Fitting a nanobody to a bacterial cysteine–tRNA ligase

How do you cover a surface where greasy side chains, acidic groups and exposed backbone lie side by side? Burying the greasy parts pays, but polar groups that lose their water need new partners. That is the problem at this site on cysteine–tRNA ligase from Brachybacterium, and our binder is a nanobody. Every structure here is computed, as is every verdict on binding; nothing is measured.

The target: MDRQPFPLLIAWDYVLITEWYDGESYQEGPEPLLVIPASLAQALEQWSGEMGDAYADETGAVNPSRAEAHALDVRFDELVDDLRAEGFDVVQGDKWWRGR

The starting nanobody: QVQLQESGGGLVQAGGSLRLSCAASGRTSGIDNMGWFRQAPGKEREFVAAVNPSDGVTYNADSVKGRFTISRDNAKNTVSLQMNSLKPEDTAVYYCAAMKKLGIYVVTPVYWGQGTQVTVSS

Computed backbone of the complex, before any changes:
């Protein structure tokens, strides 16, 4: 079983973010490589792309519908749960886009 | 669109050494790491080692750290796994894999070789 030195942060800021996170700062260096299933990786990338499409107007003047935004937030929660079901220790990133 | 061909497997006595090679051909854009997995009978395929061809940074599973060394030859588009101090527990089919990166430390295998058998006898 691969050992995690820190929890894995899963976040989004116009790109998918996956980084080691100790609750205070990001960690760098030759840390272990975390291997995830291809289907889950594809789902994460697909969600990230859909987020980019929905929030393409970075000024916030044009936003996704309330239903679309909700569905994307639910999907983010589900992807984090799927990672945890695979046994990964995951920190879910802030949904900063909800304040737009 | 990436083909991977392993070589170098075989039968070896415990304490011995083997060197595996993996040649990659085809379009490698979007591939961030190449490496090795292994699967023993009745077990799940497990990560062994990887190298990032761009910066040469290597990663090893704890079970092989200090015994196995992954290296790359970018001119030949190959990666190699030097396996020293082999134990019967290292007996497995070894698969070369090409992996996409999702951020700095997370990867997923997207292309696999056909596998090469390594058998370590006591």
């Amino acid at each position: 079983m691969d050992r995690q030195p820190f929890p894995l942060l899963i976040a989004w800021d116009y790109v998918l973010i996956t980084e080691w996170y100790d609750g205070e700062s990001y960690q760098e260096g030759p840390e272990p490589l975390l291997v995830i299933p291809a289907s889950l990786a594809q789902a994460l990338e697909q969600w990230s792309g859909e987020m980019g499409d929905a929030y393409a107007d970075e000024t916030g003047a044009v936003n996704p519908s309330r239903a679309e935004a909700h569905a994307l937030d639910v999907r983010f929660d589900e992807l984090v749960d799927d990672l945890r079901a695979e046994g990964f220790d995951v920190v879910q990133g802030d949904k900063w886009w909800r304040g737009r | 669109q990436v083909q991977l061909q392993e070589s170098g497997g075989g039968l070896v006595q415990a304490g011995g050494s083997l060197r595996l090679s993996c040649a990659a051909s085809g379009r490698t854009s979007g591939i961030d790491n190449m490496g090795w997995f292994r699967q023993a009978p009745g077990k799940e395929r497990e990560f062994v080692a990887a190298v990032n061809p761009s910066d040469g940074v290597t990663y090893n599973a704890d079970s092989v750290k200090g015994r196995f060394t992954i290296s790359r030859d970018n001119a030949k588009n190959t990666v190699s796994l030097q396996m020293n101090s082999l134990k019967p527990e290292d007996t497995a089919v070894y698969y070369c894999a090409a992996m996409k990166k999702l951020g700095i430390y997370v990867v997923t295998p997207v292309y696999w070789g056909q596998g090469t058998q390594v058998t370590v006898s006591s």

Residues are numbered sequentially along each chain, without an antibody numbering scheme. Mutations are always in the binder, and each candidate is built from and compared with the current lead, initially the starting nanobody.

1. What is the binding outcome of Thr108Pro + Pro109Lys? In the binder's CDR3 loop, Thr108 hydrogen-bonds to the backbone of target Ile36 and Ala38 and touches Ala41, while Pro109 rests on target Val35. The prediction is a reduction. The candidate finds no reliable docking position. Moving a rigid proline one place along may distort the loop, though neither mutation can be blamed alone.

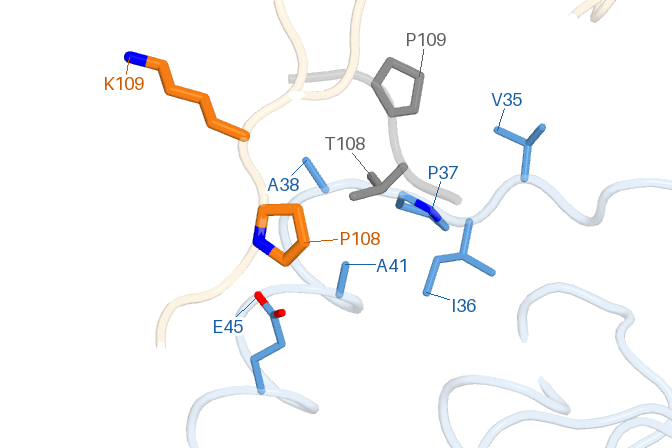
Thr108Pro + Pro109Lys laid onto the earlier pose near target Val35, Ile36 and Ala38, with old side chains gray, new ones orange and target residues blue. Only one of the repeated predictions is pictured each time, with dashes for its possible hydrogen bonds; the text counts only contacts that most of the models share.

2. Is Tyr59Leu + Tyr105Ile worth synthesizing, judging by predicted binding? Tyr59, in CDR2, lies against target Glu31 and Leu33. Tyr105, in CDR3, touches target Trp20 and Glu31 and hydrogen-bonds to the backbone of Gly29 and Leu34. No, it is predicted to bind worse. Its placement is too uncertain for contacts to explain why.

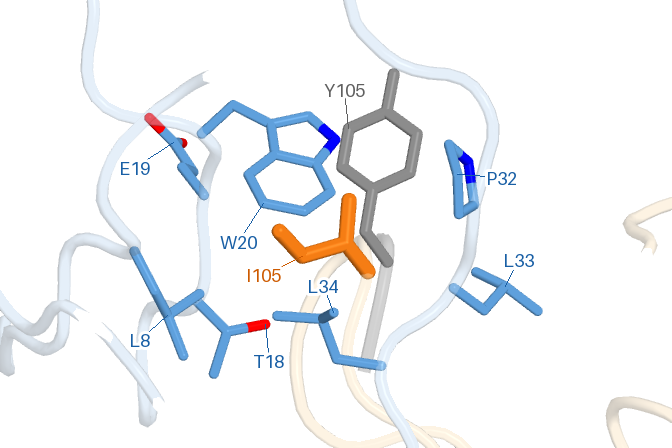
Tyr105Ile with target Trp20, Leu33 and Leu34.

3. What is Thr108Phe likely to do to binding? Thr108 still hydrogen-bonds to the backbone of target Ile36 and Ala38, beside Ala41. It is predicted to enhance it greatly, and this becomes the current lead. The ring covers all of those residues, although binder Lys100 loses its salt bridge to target Glu45. The small alanines of this target helix probably leave room for a broad hydrophobic face, whose burial outweighs the lost polar bonds.

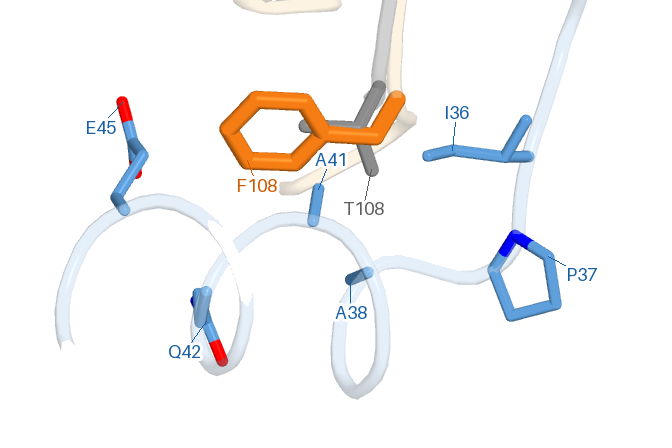
Thr108Phe with target Ile36, Ala38 and Ala41.

4. Is binding impaired by Asn33Ser + Tyr59Leu? Asn33, in CDR1, touches target Leu33, and Tyr59 now spans target Glu31, Pro32 and Leu33. Yes, the prediction says it is impaired. Ser33 hardly reaches Leu33, Leu59 gives up Glu31, and binder Asp62 moves close to target Asp2. Thinner packing and repulsion between the acids could each contribute.

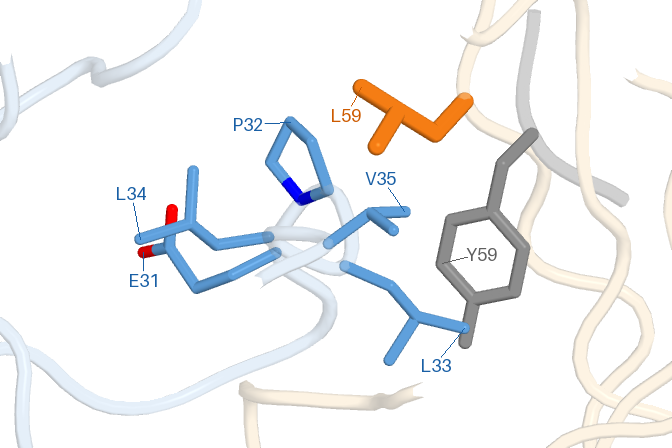
Tyr59Leu with target Glu31, Pro32 and Leu33.

5. Is Tyr59Asp + Tyr105Gly an upgrade? Tyr59 covers target Glu31 through Leu33, while Tyr105 leans on target Trp20 and pairs backbones with Leu34. Yes, a predicted upgrade, and both mutations carry forward. Asp59 touches target Pro32 and Leu33 and hydrogen-bonds to the latter's backbone. Gly105 keeps the Leu34 pairing and gains a backbone bond to Trp20, as binder Gly103 does to target Thr18. Less bulk may let the loop settle closer, but the credit is shared.

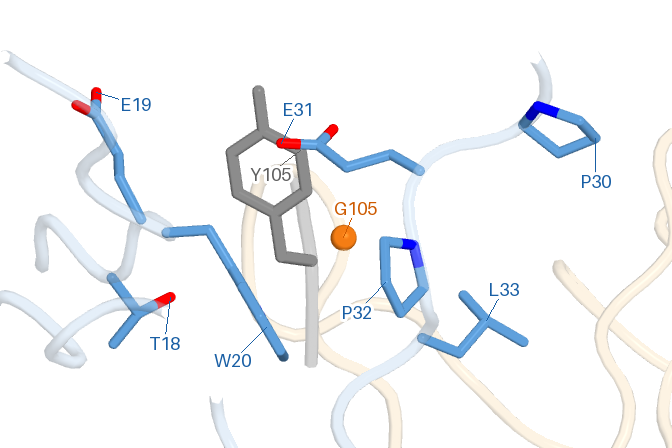
Tyr105Gly with target Thr18, Trp20 and Leu33.

6. Which way does Phe108Thr shift predicted affinity? In the current lead, Phe108 sits on target Ala38 and Ala41. Sharply downward, by prediction. Threonine recovers its bonds to the backbone of target Ile36 and Ala38, and binder Lys100 again pairs with target Glu45, but binder Leu102 slips off target Leu16 and Thr18. As in candidate 3, hydrophobic cover appears more valuable here than these polar links.

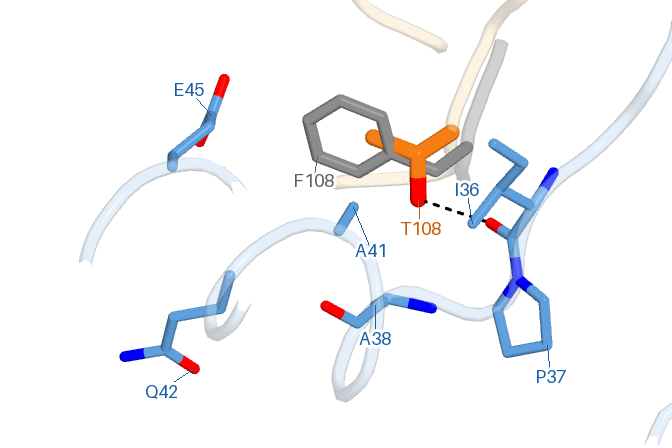
Phe108Thr with target Ile36, Ala38 and Ala41.

7. What comes of Asn33Ala + Ile104Arg? Asn33 touches target Leu33, and Ile104, in CDR3, pairs backbones with target Thr18. A predicted improvement, which gives us a new current lead. Ala33 only grazes Leu33, while Arg104 forms salt bridges with target Glu19 and Glu31 and backbone bonds to Thr18 and Trp20. CDR2 shifts too, bringing binder Asn52 onto target Leu33 and Val57 onto Pro32. Arginine suits those acids, but the gain could come from either mutation.

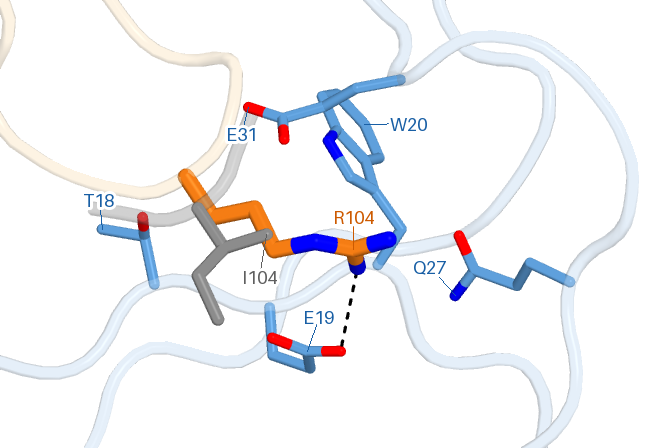
Ile104Arg with target Glu19, Trp20 and Glu31.

8. Would Leu102Gln be worth making, going by computed affinity? Leu102, in CDR3, nestles among target Leu16, Ala41 and Glu45, between a strand and a helix. No, it is expected to bind much worse. Glutamine reaches only Thr18 and Ala41, and the binder loses packing on target Leu33, Leu34 and Val35. A polar amide is presumably a poor filling for this largely greasy hollow.

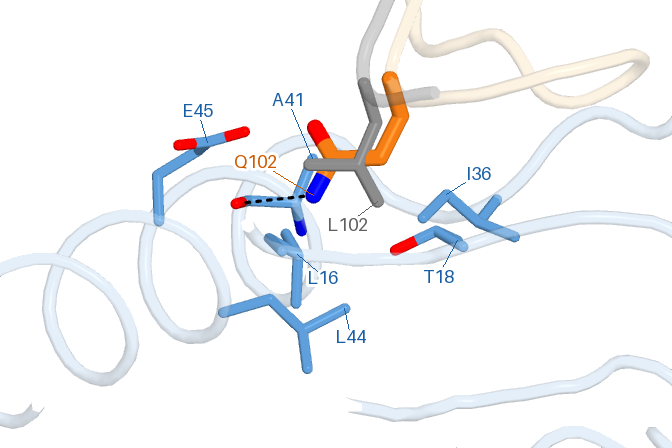
Leu102Gln with target Leu16, Thr18 and Ala41.

9. What should we expect from Val106Arg? Val106, in CDR3, is tucked against target Leu8, Thr18 and Ile36. It is predicted to diminish binding severely, and no dependable bound structure emerges. A long, charged side chain probably cannot fit this mostly nonpolar spot or stay hydrated there.

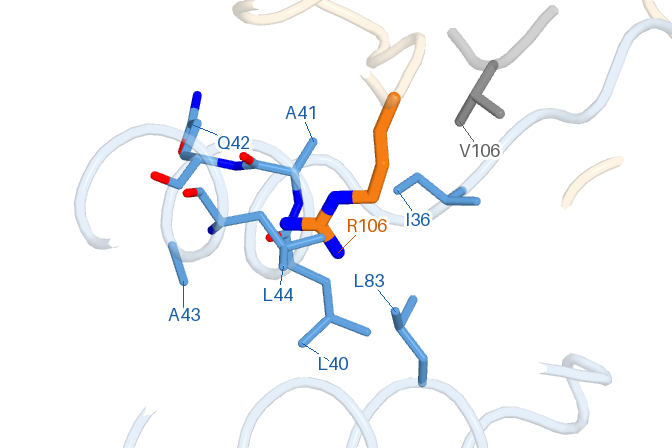
Val106Arg laid onto the earlier pose, near target Ile36, Leu40 and Leu44.

10. Does Val107Gly + Pro109Met impair binding? Val107, in CDR3, touches target Leu33 and Val35 and pairs backbones with Leu34 and Ile36, like an extra strand. Pro109 now touches target Ala38. Yes, predicted binding is badly impaired, and the pose becomes uncertain. Glycine removes a side chain that favors strands and methionine releases proline's restraint, so the segment may be too floppy.

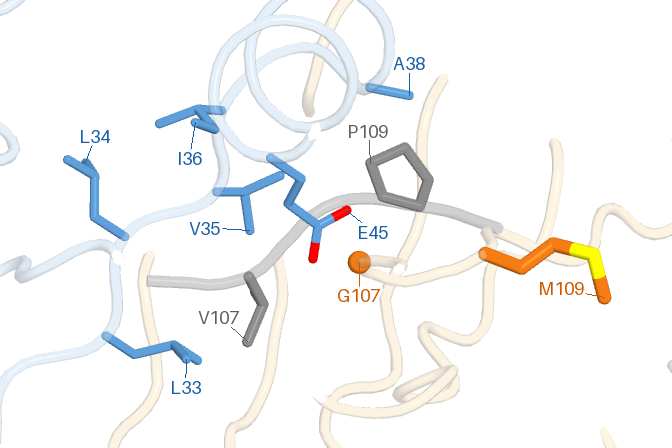
Val107Gly + Pro109Met laid onto the earlier pose, near target Leu33 to Ile36 and Ala38.

11. Does Leu102Phe + Gly103Ile count as an upgrade? Leu102 contacts target Leu16, Ala41 and Glu45, while its neighbor Gly103 just brushes target Thr18. No, a predicted downgrade. Phe102 moves to target Thr18, Ile36 and Leu44, and Ile103 lies along Thr18, Glu19 and Trp20. Binder Asp59 also loses a salt bridge that it makes with target Arg3 in the current lead. The added bulk may nudge the whole binder out of place.

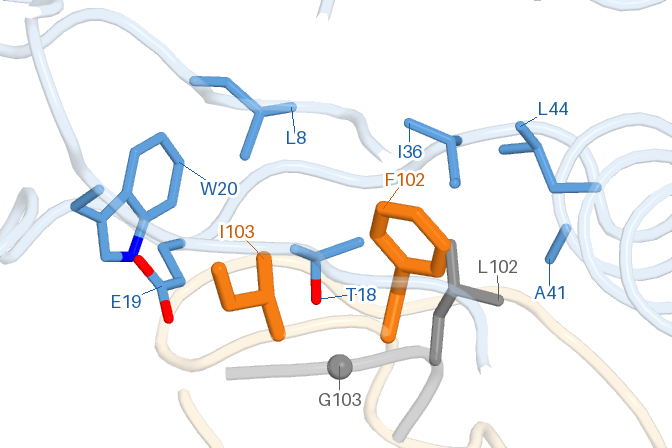
Leu102Phe + Gly103Ile with target Thr18, Trp20 and Leu44.

12. In which direction does Arg104Pro move modelled affinity? Arg104 has salt bridges to target Glu19 and Glu31 and backbone bonds to Thr18 and Trp20. Upward; affinity is predicted to rise, and the proline joins the current lead. Only the backbone bond to Trp20 remains, so contacts do not explain the gain. Proline may hold the loop in a useful shape, and exposed salt bridges often contribute little because water competes for the charges.

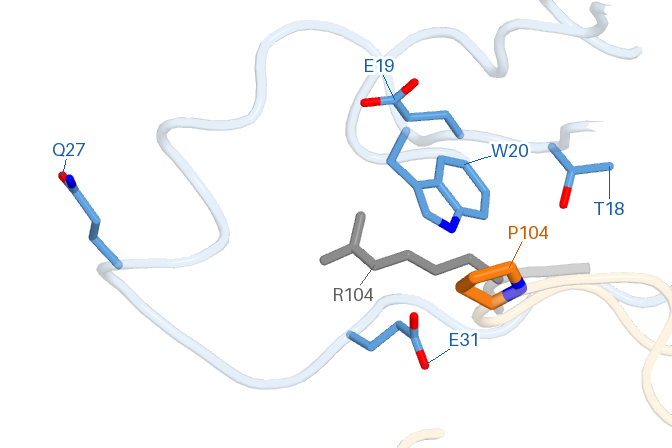
Arg104Pro with target Glu19, Trp20 and Glu31.

13. How does binding fare with Val57Tyr? Val57, in CDR2, rests on target Pro30 and Pro32. The computed outcome is a reduction. Tyrosine keeps Pro30 but trades Pro32 for Glu31, and binder Asp62 comes to touch target Met1. The compact valine may simply fit these prolines better.

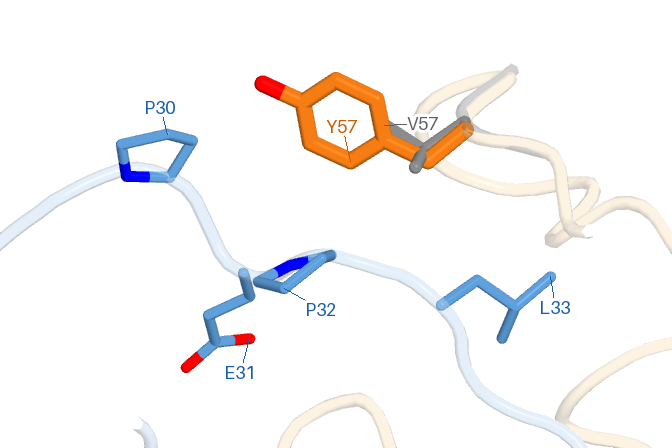
Val57Tyr with target Pro30, Glu31 and Pro32.

14. Does the predicted binding of Val106Arg + Val107Thr make it worth synthesizing? Val106 contacts target Leu8 and Ile36, and Val107 touches target Leu33 and Val35 while pairing backbones with Leu34 and Ile36. No, it is expected to bind far worse, with no trustworthy pose. Arginine alone did comparable harm in candidate 9, so we learn little about the threonine.

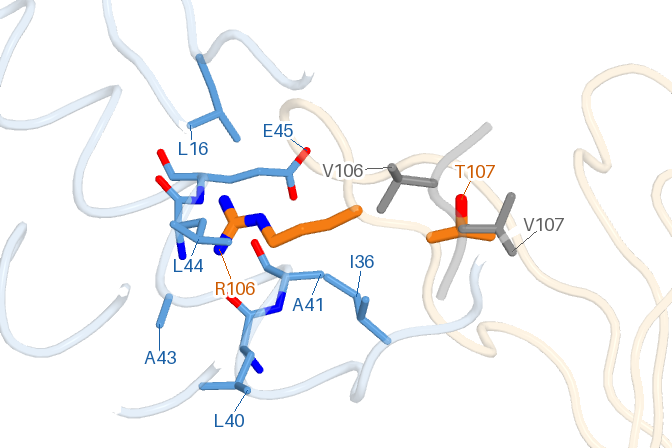
Val106Arg + Val107Thr laid onto the earlier pose, near target Leu16, Ile36 and Leu44.

15. What might Asp59Trp + Phe108Pro do to binding? Asp59 now pairs with target Arg3, touches Leu33 and Leu34, and hydrogen-bonds to the backbone of Val35. Phe108 covers target Ala38 and Ala41. The mutations are expected to diminish binding greatly, and the binder cannot be placed with confidence. Losing either the charge or the phenyl ring could be responsible.

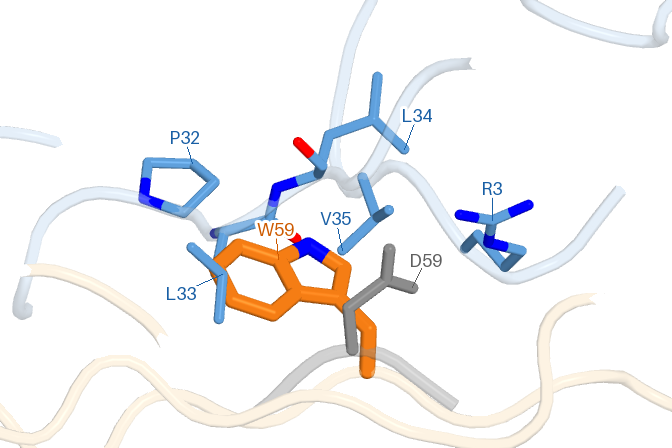
Asp59Trp laid onto the earlier pose, near target Arg3, Leu33 and Val35.

16. Does binding suffer with Ala50Leu + Asp55Tyr? In CDR2, Ala50 skims target Leu33 and Val35, and Asp55 skims target Pro30 and Glu31. Yes, heavily, according to the prediction. Leu50 reaches Leu33 and Tyr55 reaches Pro30, but binder Val57 leaves target Pro32 and Asp59 leaves Leu33 and Leu34. A new salt bridge from binder Lys101 to target Glu31 does not compensate. Filling the apparent gaps may prop CDR2 away from its other contacts.

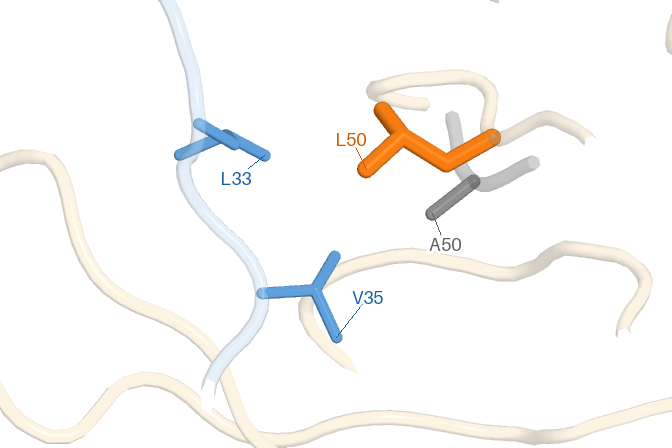
Ala50Leu with target Leu33 and Val35.

17. Is Asp59Tyr a step up? Asp59 links target Arg3 and the Val35 backbone while touching Leu33 and Leu34. No, a step down in predicted binding. The restored tyrosine covers target Pro32 and Leu33 and bonds to the Glu31 backbone. The salt bridge goes, as do binder Phe47's contact with Arg3 and binder Lys65's bond to the backbone of target Asp2. This lone mutation suggests that aspartate helps secure the target's N-terminal stretch.

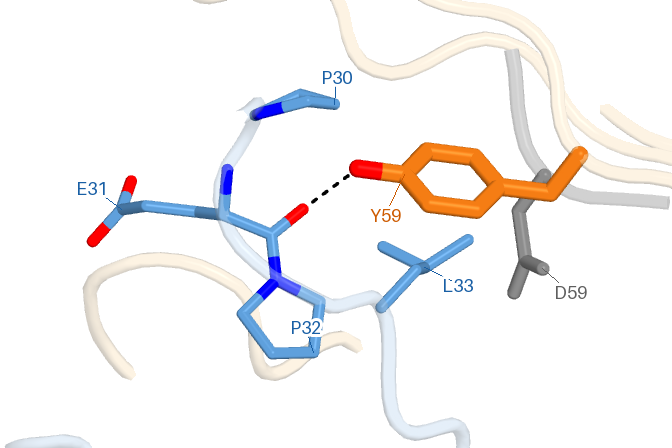
Asp59Tyr, with the old binder laid onto the new pose, near target Glu31, Pro32 and Leu33.

18. Where does Asp59Ser + Gly103Leu send computed affinity? Asp59 engages target Arg3 and Leu33 through Val35, while Gly103 scarcely meets target Thr18. Downward; affinity is predicted to drop a long way. Ser59 touches and hydrogen-bonds to Leu33, but the links to target Arg3 and Asp2 disappear. Leu103 lands on target Leu16 and Thr18, and binder Leu102 moves from Leu16 to Leu44. Lost charge and crowding are both plausible causes.

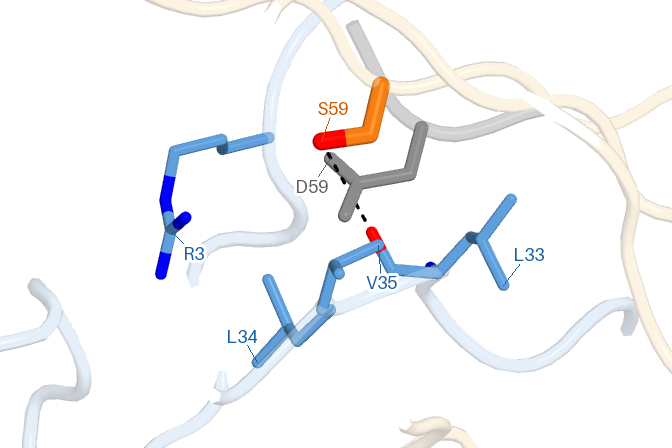
Asp59Ser with target Arg3, Leu33 and Val35.

19. What is the outcome for Asn52Ile + Leu102Val? Asn52, in CDR2, is at the edge of contact with target Leu33, and Leu102 spans target Leu16, Thr18, Ala41 and Glu45. A large reduction in predicted binding. Ile52 settles on Leu33, but Val102 retains only Ala41, and binder Gly105 loses a backbone bond to target Glu31. Valine is probably too short for the hollow, though the isoleucine may share the blame.

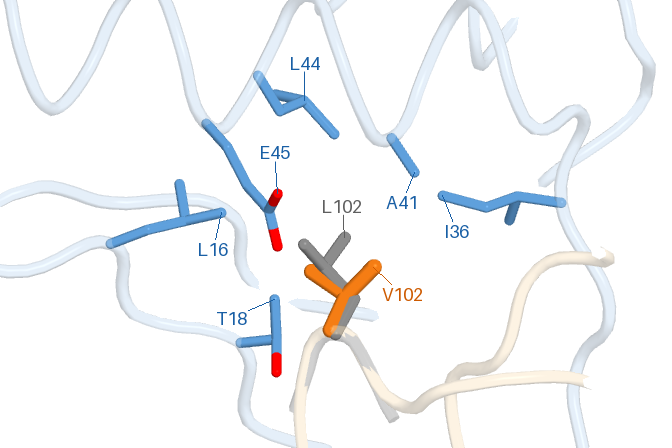
Leu102Val with target Leu16, Thr18, Ala41 and Glu45.

The best design overall is candidate 12, which differs from the start by Asn33Ala + Tyr59Asp + Ile104Pro + Tyr105Gly + Thr108Phe. It is predicted to bind far better than the starting nanobody, through a confidently modelled interface.

Its sequence: QVQLQESGGGLVQAGGSLRLSCAASGRTSGIDAMGWFRQAPGKEREFVAAVNPSDGVTDNADSVKGRFTISRDNAKNTVSLQMNSLKPEDTAVYYCAAMKKLGPGVVFPVYWGQGTQVTVSS

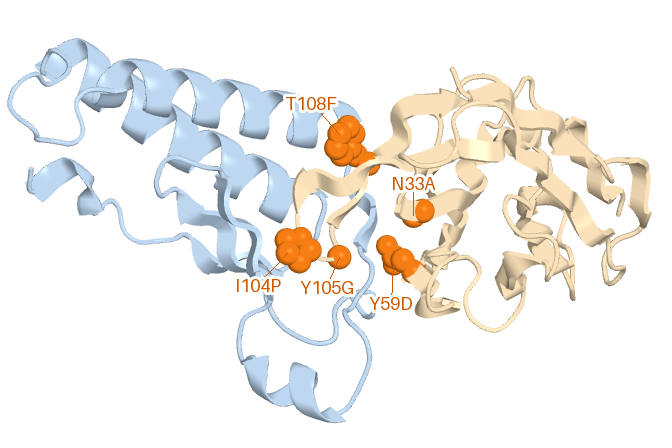
The whole final complex, with the target pale blue, the binder pale orange and side chains that differ from the start as orange spheres.

So what does this target want? The predictions favor a CDR3 that pairs its backbone, through Gly105 and Val107, with the target strand from Leu34 to Ile36, and sets hydrophobic side chains around it. That means an aromatic ring at binder position 108 over target Ala38 and Ala41, and leucine at 102 between strand and helix. It also means compact valines at 106, against target Leu8 and Ile36, and at 107, against Leu33 and Val35. Proline does better than arginine at 104, despite the nearby acids. In CDR2, the predictions favor aspartate at 59, facing target Arg3, and valine at 57 on the target's prolines. Ala33 and Gly105 each arrived with another mutation, so their own worth is unsettled.

The clearest things to avoid are arginine at binder position 106, glutamine at 102, threonine at 108 and tyrosine at 57 or 59. Extra bulk at 50, 55 or 103 and changes to Val107 or Pro109 also look risky, though they appear only in combinations. On this surface, the predictions favor well-fitted hydrophobic cover and one well-placed acid over simply adding salt bridges or bulk.